Nanobody variants against ribosomal protein uL24

The target is the bacterial large ribosomal subunit protein uL24.

Target sequence: MKIKKGDEVIVIAGKDKGATGKVKKALPKEQRVIVEGVNLIKKHKKANQAGGQQGEVVTLEAPIHVSNVALLEDGRPTRVGYRFKEDGTKVRISRRTGKEI

Starting nanobody sequence: QLQLVESGGGLVQAGGSMRLSCAASGTFRPFFMGWHRQAPGKQRELVARITQTVPDYDDSVKGRFTISRDNTKNTVYLQMNSLKVEDTAVYYCAAEILGPRNPYEVETYWGQGTQVTVSS

Folding the sequences together gives this model.
């Protein structure tokens, strides 16, 4: 997957277009990522018997599809390419600069 | 379209402080906002920029200038302390948005500029 945990990304489409953050978690099977501070949703947790409390509202980052984000390289949205090193290792490269990511 | 309105410039004595502000109006969320300055006869140069939360400064202003951003108002601030005569310039607010048709083609918008004059 072109986006990995720890990458700095920018949202390039949808309601959060322009938002930036670090990838907290990659979900390769879904082609999705969880990005700090992006795609915030409110979720109502039901009160449990032990608590006796009203339900609570929590804010959390919902997954976002990788097609809706771009890697940030030096503060710039960047397309990801790939290159094989002489030892056969596949590495990500910036298509903007040609440098290894 | 994005429109930027700067305020807060003027005359100040060396060693003094001044705060600039820049409000962005429109429907776009800039991913960078910041300040550039242009002294007479010189090229416009970056002073400071900020994403949603992470600032970046030119070395000449580190420790003296602080950039901050209020994302609910789309407003960026530049607190300038320990001002020097060399800081005299027109200060331009800048904002960068993702291109509407191609997000990899960043668009830069500029304010009209505000004069900051530091007297000795």
């Amino acid at each position: 997957m072109k986006i990995k945990k720890g990458d700095e990304v920018i949202v390039i489409a949808g309601k959060d277009k322009g938002a930036t953050g670090k990838v907290k978690k990659a979900l390769p099977k879904e082609q999705r990522v969880i990005v700090e501070g992006v795609n915030l949703i409110k979720k109502h947790k039901k009160a449990n018997q032990a608590g006796g409390q009203q339900g609570e509202v929590v804010t959390l980052e919902a997954p976002i599809h990788v097609s809706n984000v771009a890697l940030l390289e030096d503060g710039r949205p960047t397309r990801v390419g790939y290159r094989f090193k002489e030892d056969g290792t596949k590495v990500r490269i910036s298509r903007r600069t040609g440098k290894e990511i | 379209q994005l429109q930027l309105v700067e305020s807060g410039g003027g005359l100040v004595q060396a060693g003094g402080s001044m705060r600039l502000s820049c409000a962005a109006s429109g429907t776009f969320r800039p991913f960078f906002m910041g300040w550039h300055r242009q002294a007479p006869g010189k090229q416009r140069e970056l002073v400071a920029r900020i994403t949603q939360t992470v600032p970046d400064y030119d070395d000449s202003v580190k420790g003296r200038f602080t950039i901050s951003r209020d994302n609910t108002k789309n407003t960026v601030y530049l607190q300038m302390n320990s001002l020097k005569v060399e800081d005299t310039a027109v200060y331009y607010c800048a904002a960068e948005i993702l291109g509407p048709r191609n997000p990899y083609e960043v668009e830069t918008y500029w304010g009209q500029g505000t004069q900051v004059t530091v007297s000795s």

All structures and binding effects described here are computed predictions, not laboratory measurements.

The first mutant carries E96->Y in CDR3 (numbered sequentially along the chain) and is predicted to outperform the starting design in binding the target. Neither the glutamate nor the tyrosine keeps a steady contact with uL24, so the contacts do not explain the gain. The mutation is retained, and this mutant becomes the reference, the best design so far and the one on which further mutations are made.

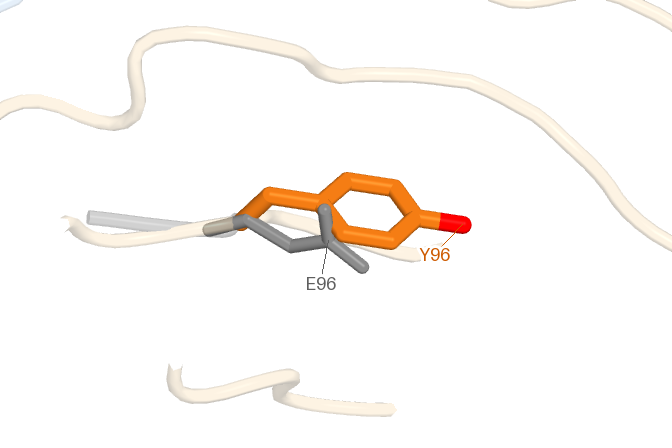
The E96->Y site has no target residue near enough to draw; close-ups show the old side chain in gray, the new in orange and any target residues in blue. In every panel, a dashed line is a polar contact in that particular model; the text goes by what most predictions agree on, which may be fewer bonds.

For predicted binding, Y104->S in CDR3 is strongly detrimental. The tyrosine lies against target I12, A70 and the loop segment P77, T78 and R79, whereas the serine mutant cannot be placed on the target with confidence. Serine keeps a hydroxyl but has no ring, and is probably too small to cover this surface. Y104 stays.

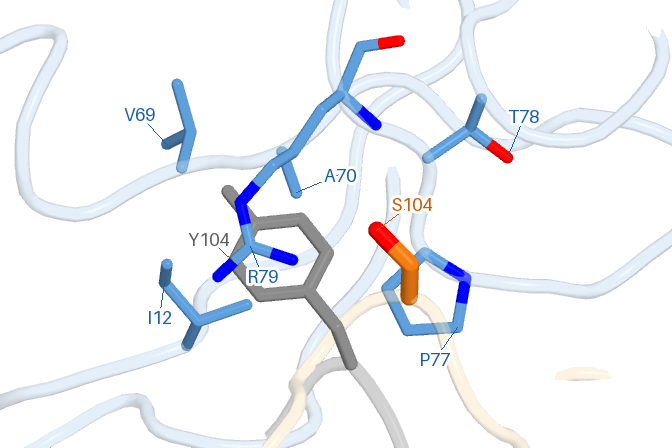
Y104->S, laid onto the reference pose, with target I12, V69, A70, P77, T78 and R79.

The Q52->W mutant, altered in CDR2, is predicted to be an impaired binder. The glutamine grazes target G18, A19 and T20, while the tryptophan retains only a light touch on T20. The large indole appears to find no surface to bury along this strand, and Q52 is kept.

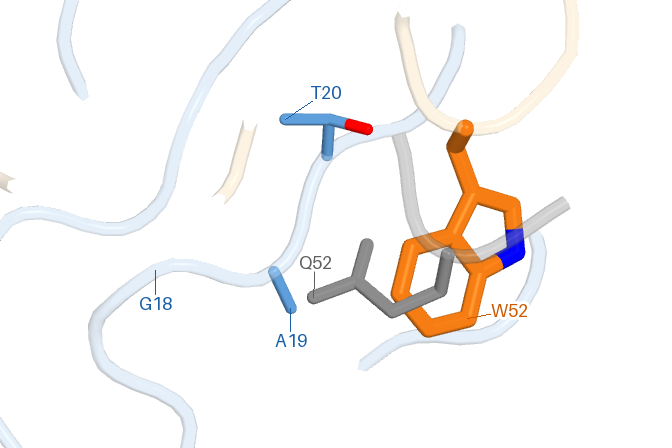
Q52->W beside target G18, A19 and T20.

With R29->K in CDR1, the binder is expected to perform like the reference. Neither side chain engages the target consistently, and the positive charge is conserved, which plausibly leaves the interface undisturbed. The mutation is not carried forward.

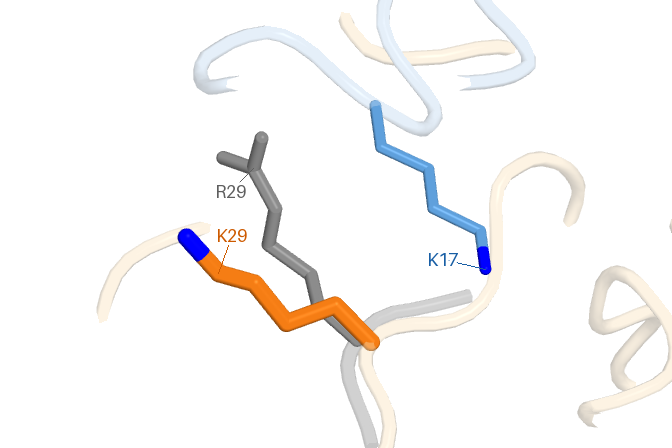
R29->K with target K17.

The binder carrying T108->E in CDR3 matches the reference in modelled binding. The threonine has no lasting target contact, and the glutamate adds a salt bridge to target R76. Such a pair may return little more than it costs to draw both charges away from water. The reference keeps T108.

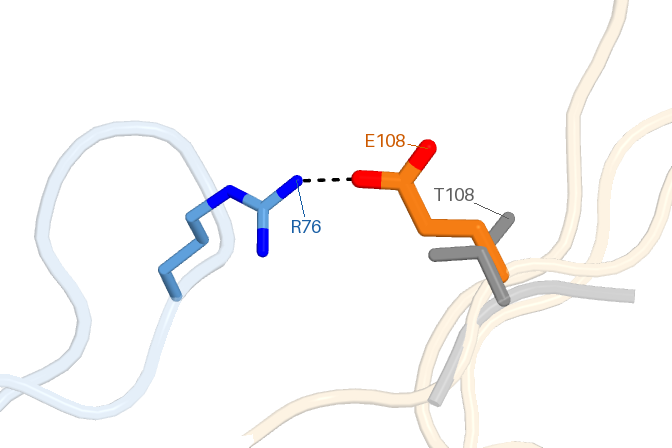
T108->E beside target R76.

In CDR3, N102->P is computed to be highly detrimental to binding. The asparagine only brushes target R79, yet the proline mutant has no reliable bound arrangement. So light a contact is unlikely to account for the loss. Proline restricts the backbone and removes its amide hydrogen, and may thereby distort the loop that presents binder P103 and Y104. N102 remains.

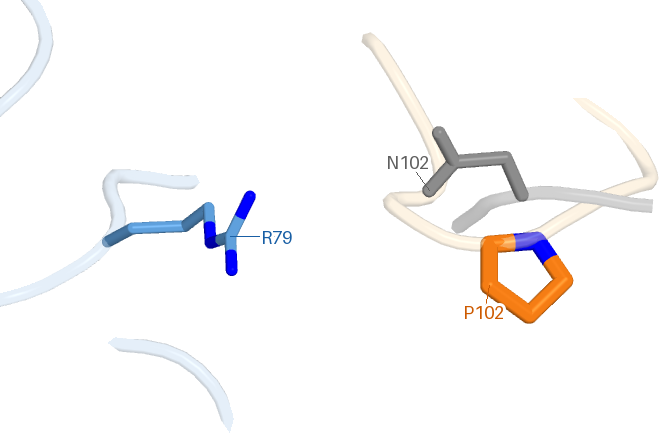
N102->P with target R79.

For the neighbouring P103->I mutant, the prediction is a severely impaired binder. The proline rests on target I12, and with isoleucine the position of the nanobody becomes uncertain. Both side chains are nonpolar, which suggests that the compact ring of proline, or its restraint on the backbone, is what suits this site. P103 is retained.

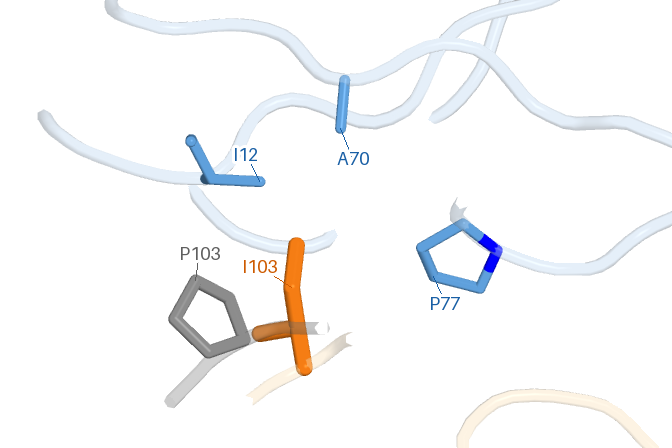
P103->I with target I12, A70 and P77.

Given F31->L in CDR1, the binder is predicted to underperform the reference. The phenylalanine packs against target I10 and G18, while the leucine reaches only I10. A flat ring can lie close to the exposed backbone of a glycine, and the shorter, branched leucine seems unable to span the same patch. The mutation is set aside.

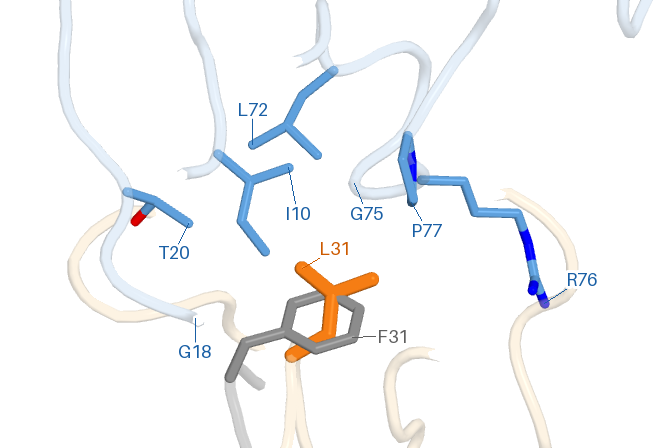
F31->L among target I10, G18, T20, L72, G75, R76 and P77.

The mutant bearing T51->L in CDR2 is computed to bind about as well as the reference. Both side chains sit against target T20, although binder F31 loses its contact with target G18 in the mutant. Position 51 apparently accepts a larger nonpolar group without net benefit, and the threonine stays.

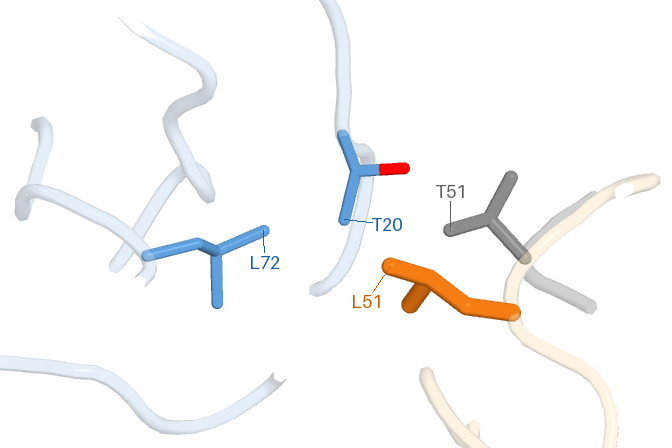
T51->L beside target T20 and L72.

For modelled binding, R49->H in CDR2 is detrimental. The arginine lightly touches target D74 and G75, and the histidine makes no persistent contact. Being shorter and mostly uncharged at neutral pH, histidine is probably a poorer partner for a loop that presents an aspartate. The reference is unchanged.

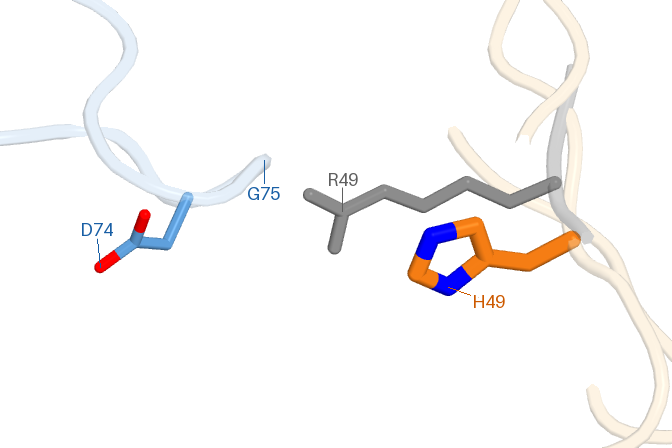
R49->H with target D74 and G75.

The R49->Y mutant is predicted to be a weaker binder than the reference. Tyrosine also gives up the glancing contact with target D74 and G75, despite being longer than histidine. Together the two mutants suggest that the flexible reach or positive charge of arginine matters here, and R49 is kept.

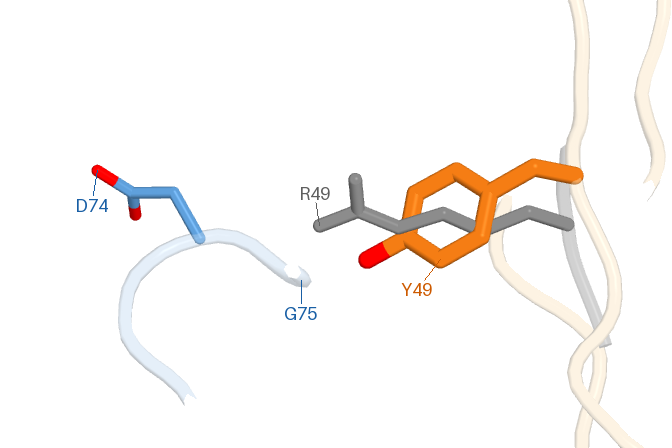
R49->Y with target D74 and G75.

With L98->Q/P103->M in CDR3, the binder is expected to fall far below the reference. Binder L98 lies against target I10, I12 and K17, and P103 joins it on I12; the double mutant yields no dependable model of the complex. Glutamine brings a polar amide to a largely nonpolar patch, and methionine releases the backbone restraint of proline. Either could contribute, but their effects cannot be separated, and neither is adopted.

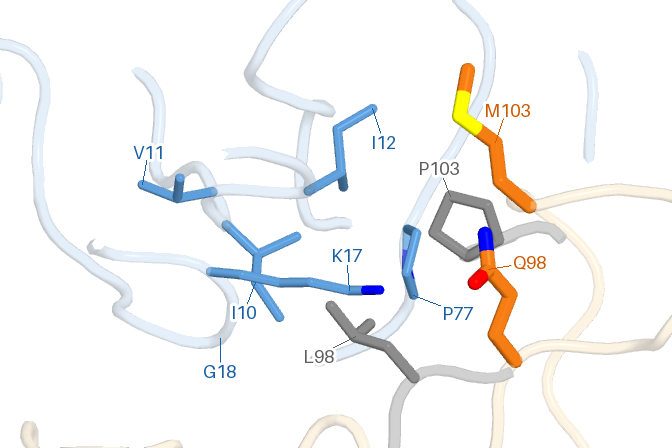
L98->Q/P103->M with target I10, V11, I12, K17, G18 and P77.

The binder carrying Y104->R greatly underperforms the reference in predicted binding. The packing of tyrosine on target I12, A70, P77, T78 and R79 gives way to an uncertain binding mode. Arginine is large, so bulk alone seems insufficient. Its flexible, charged side chain probably suits the nonpolar surface poorly and may be repelled by target R79. Y104 remains in place.

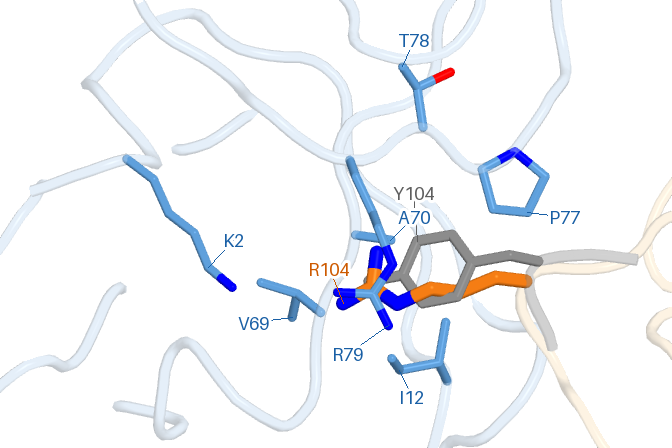
Y104->R with target K2, I12, V69, A70, P77, T78 and R79.

In CDR1, the pair F28->G/F31->Y is computed to be beneficial for binding. Position 28 has no stable target contact before or after. At position 31, tyrosine preserves the packing on target I10 and G18 and adds a hydrogen bond to the backbone of target G75, while binder R49 now settles against target D74. A hydroxyl added to a ring that already fits is a plausible source of the gain, but glycine may also alter the loop conformation, and neither mutation is tested alone. Both join E96->Y in the new reference.

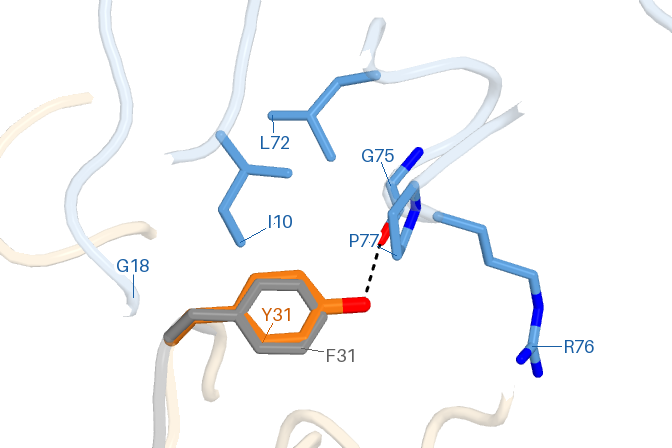
F31->Y among target I10, G18, L72, G75, R76 and P77.

The Y104->F mutant is predicted to be an equivalent binder. Phenylalanine covers the same target residues as tyrosine, namely I12, A70, P77, T78 and R79. The ring therefore appears to do the work at this position, with the hydroxyl dispensable. The reference retains tyrosine.

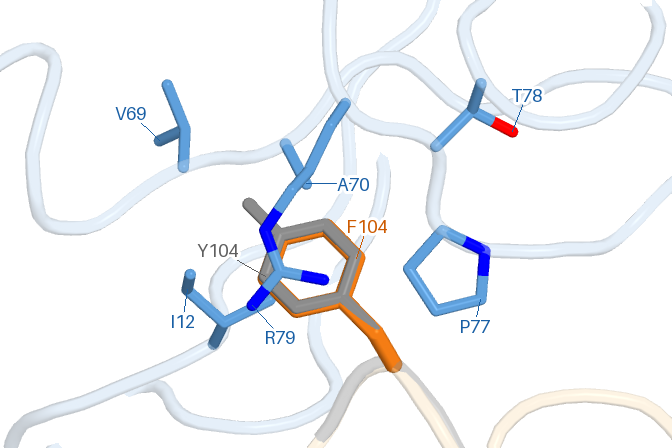
Y104->F with target I12, V69, A70, P77, T78 and R79.

With N102->D, the binder performs like the reference in the predictions. The faint contact between asparagine and target R79 becomes a salt bridge with aspartate. The similar shape of the two residues probably preserves the loop, and, as at binder position 108, a new charge pair brings no evident advantage. The mutation is not taken up.

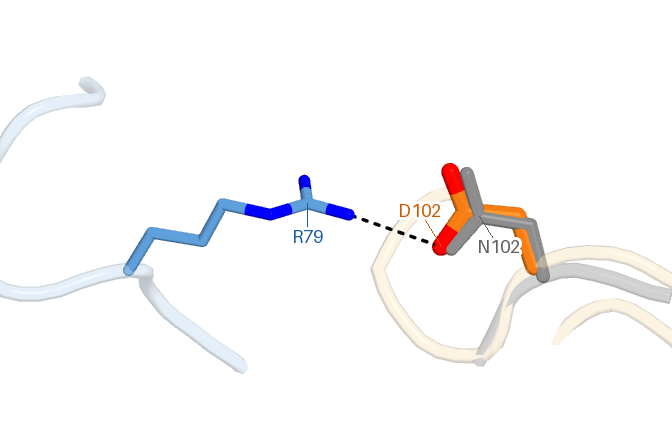
N102->D beside target R79.

The mutant bearing Y104->N is expected to bind far less well than the reference. Where tyrosine spans target I12, A70 and P77 through R79, asparagine leaves the complex without a well-defined arrangement. A small polar amide seems no better a substitute for the aromatic face than serine or arginine, and Y104 is kept.

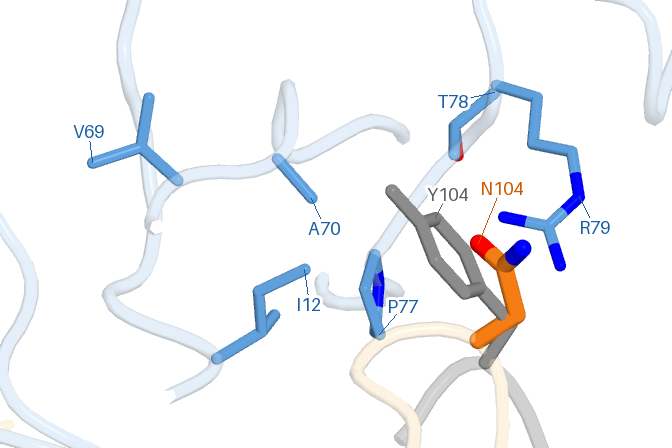
Y104->N, laid onto the reference pose, with target I12, V69, A70, P77, T78 and R79.

For predicted binding, F32->L in CDR1 is beneficial. Both side chains rest on target G75, and the differences lie elsewhere. Binder R49 gains a salt bridge to target D74, and binder T51 a hydrogen bond to target E8. Binder Y31 shifts its packing from target G18 to T20, while binder L98 loses a contact with target P77. The smaller leucine may let the nanobody sit in a way that brings CDR2 closer to its polar partners. This mutant becomes the reference.

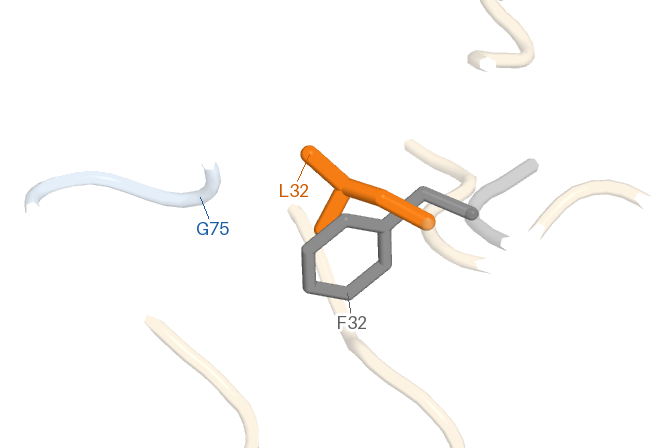
F32->L beside target G75.

The best design of the series carries F28->G/F31->Y/F32->L/E96->Y. It is predicted to bind far better than the starting nanobody, and its interface is modelled with confidence.

Final sequence: QLQLVESGGGLVQAGGSMRLSCAASGTGRPYLMGWHRQAPGKQRELVARITQTVPDYDDSVKGRFTISRDNTKNTVYLQMNSLKVEDTAVYYCAAYILGPRNPYEVETYWGQGTQVTVSS

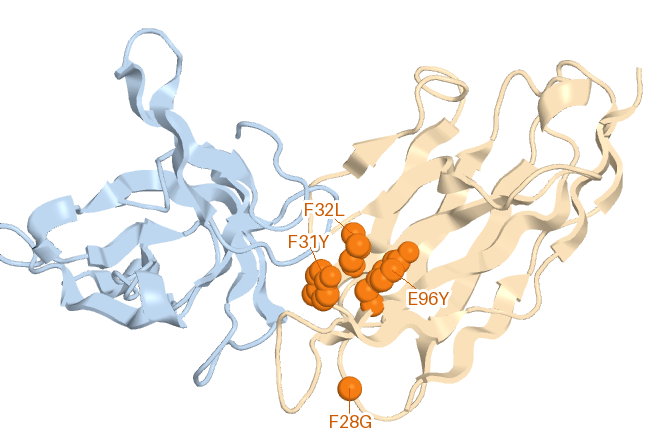
The whole final complex, with the target in pale blue, the binder in pale orange and the side chains that differ from the start as orange spheres.

Against uL24, the predictions favor a nonpolar CDR3 surface built around an aromatic ring at binder position 104, either tyrosine or phenylalanine, lying across target I12, A70 and P77 through R79. Proline is preferred at binder position 103, against target I12. Binder L98 on target I10 and K17, and binder V106 on target P77, extend this surface, although neither is varied alone. Tyrosine is favored over glutamate at binder position 96 for reasons the contacts do not reveal.

In CDR1, the favored combination is G28, Y31 and L32, with the tyrosine packing against target I10 and T20 and bonding to the backbone of target G75, on which the leucine also rests. CDR2 supplies much of the polar recognition in the final model: R49 pairs with target D74, T51 bonds to target E8, and Q52 forms backbone hydrogen bonds with target T20. Nearby, binder V54 lies against target E8 and K22.

The predictions disfavor small polar residues or arginine at binder position 104, proline at 102, isoleucine at 103, and glutamine at 98 combined with methionine at 103. Less severely, they disfavor leucine at 31, histidine or tyrosine at 49, and tryptophan at 52. Added salt bridges to target R76 or R79 are tolerated but bring no predicted gain, so preserving the aromatic packing and the shape of CDR3 takes priority over adding charge pairs.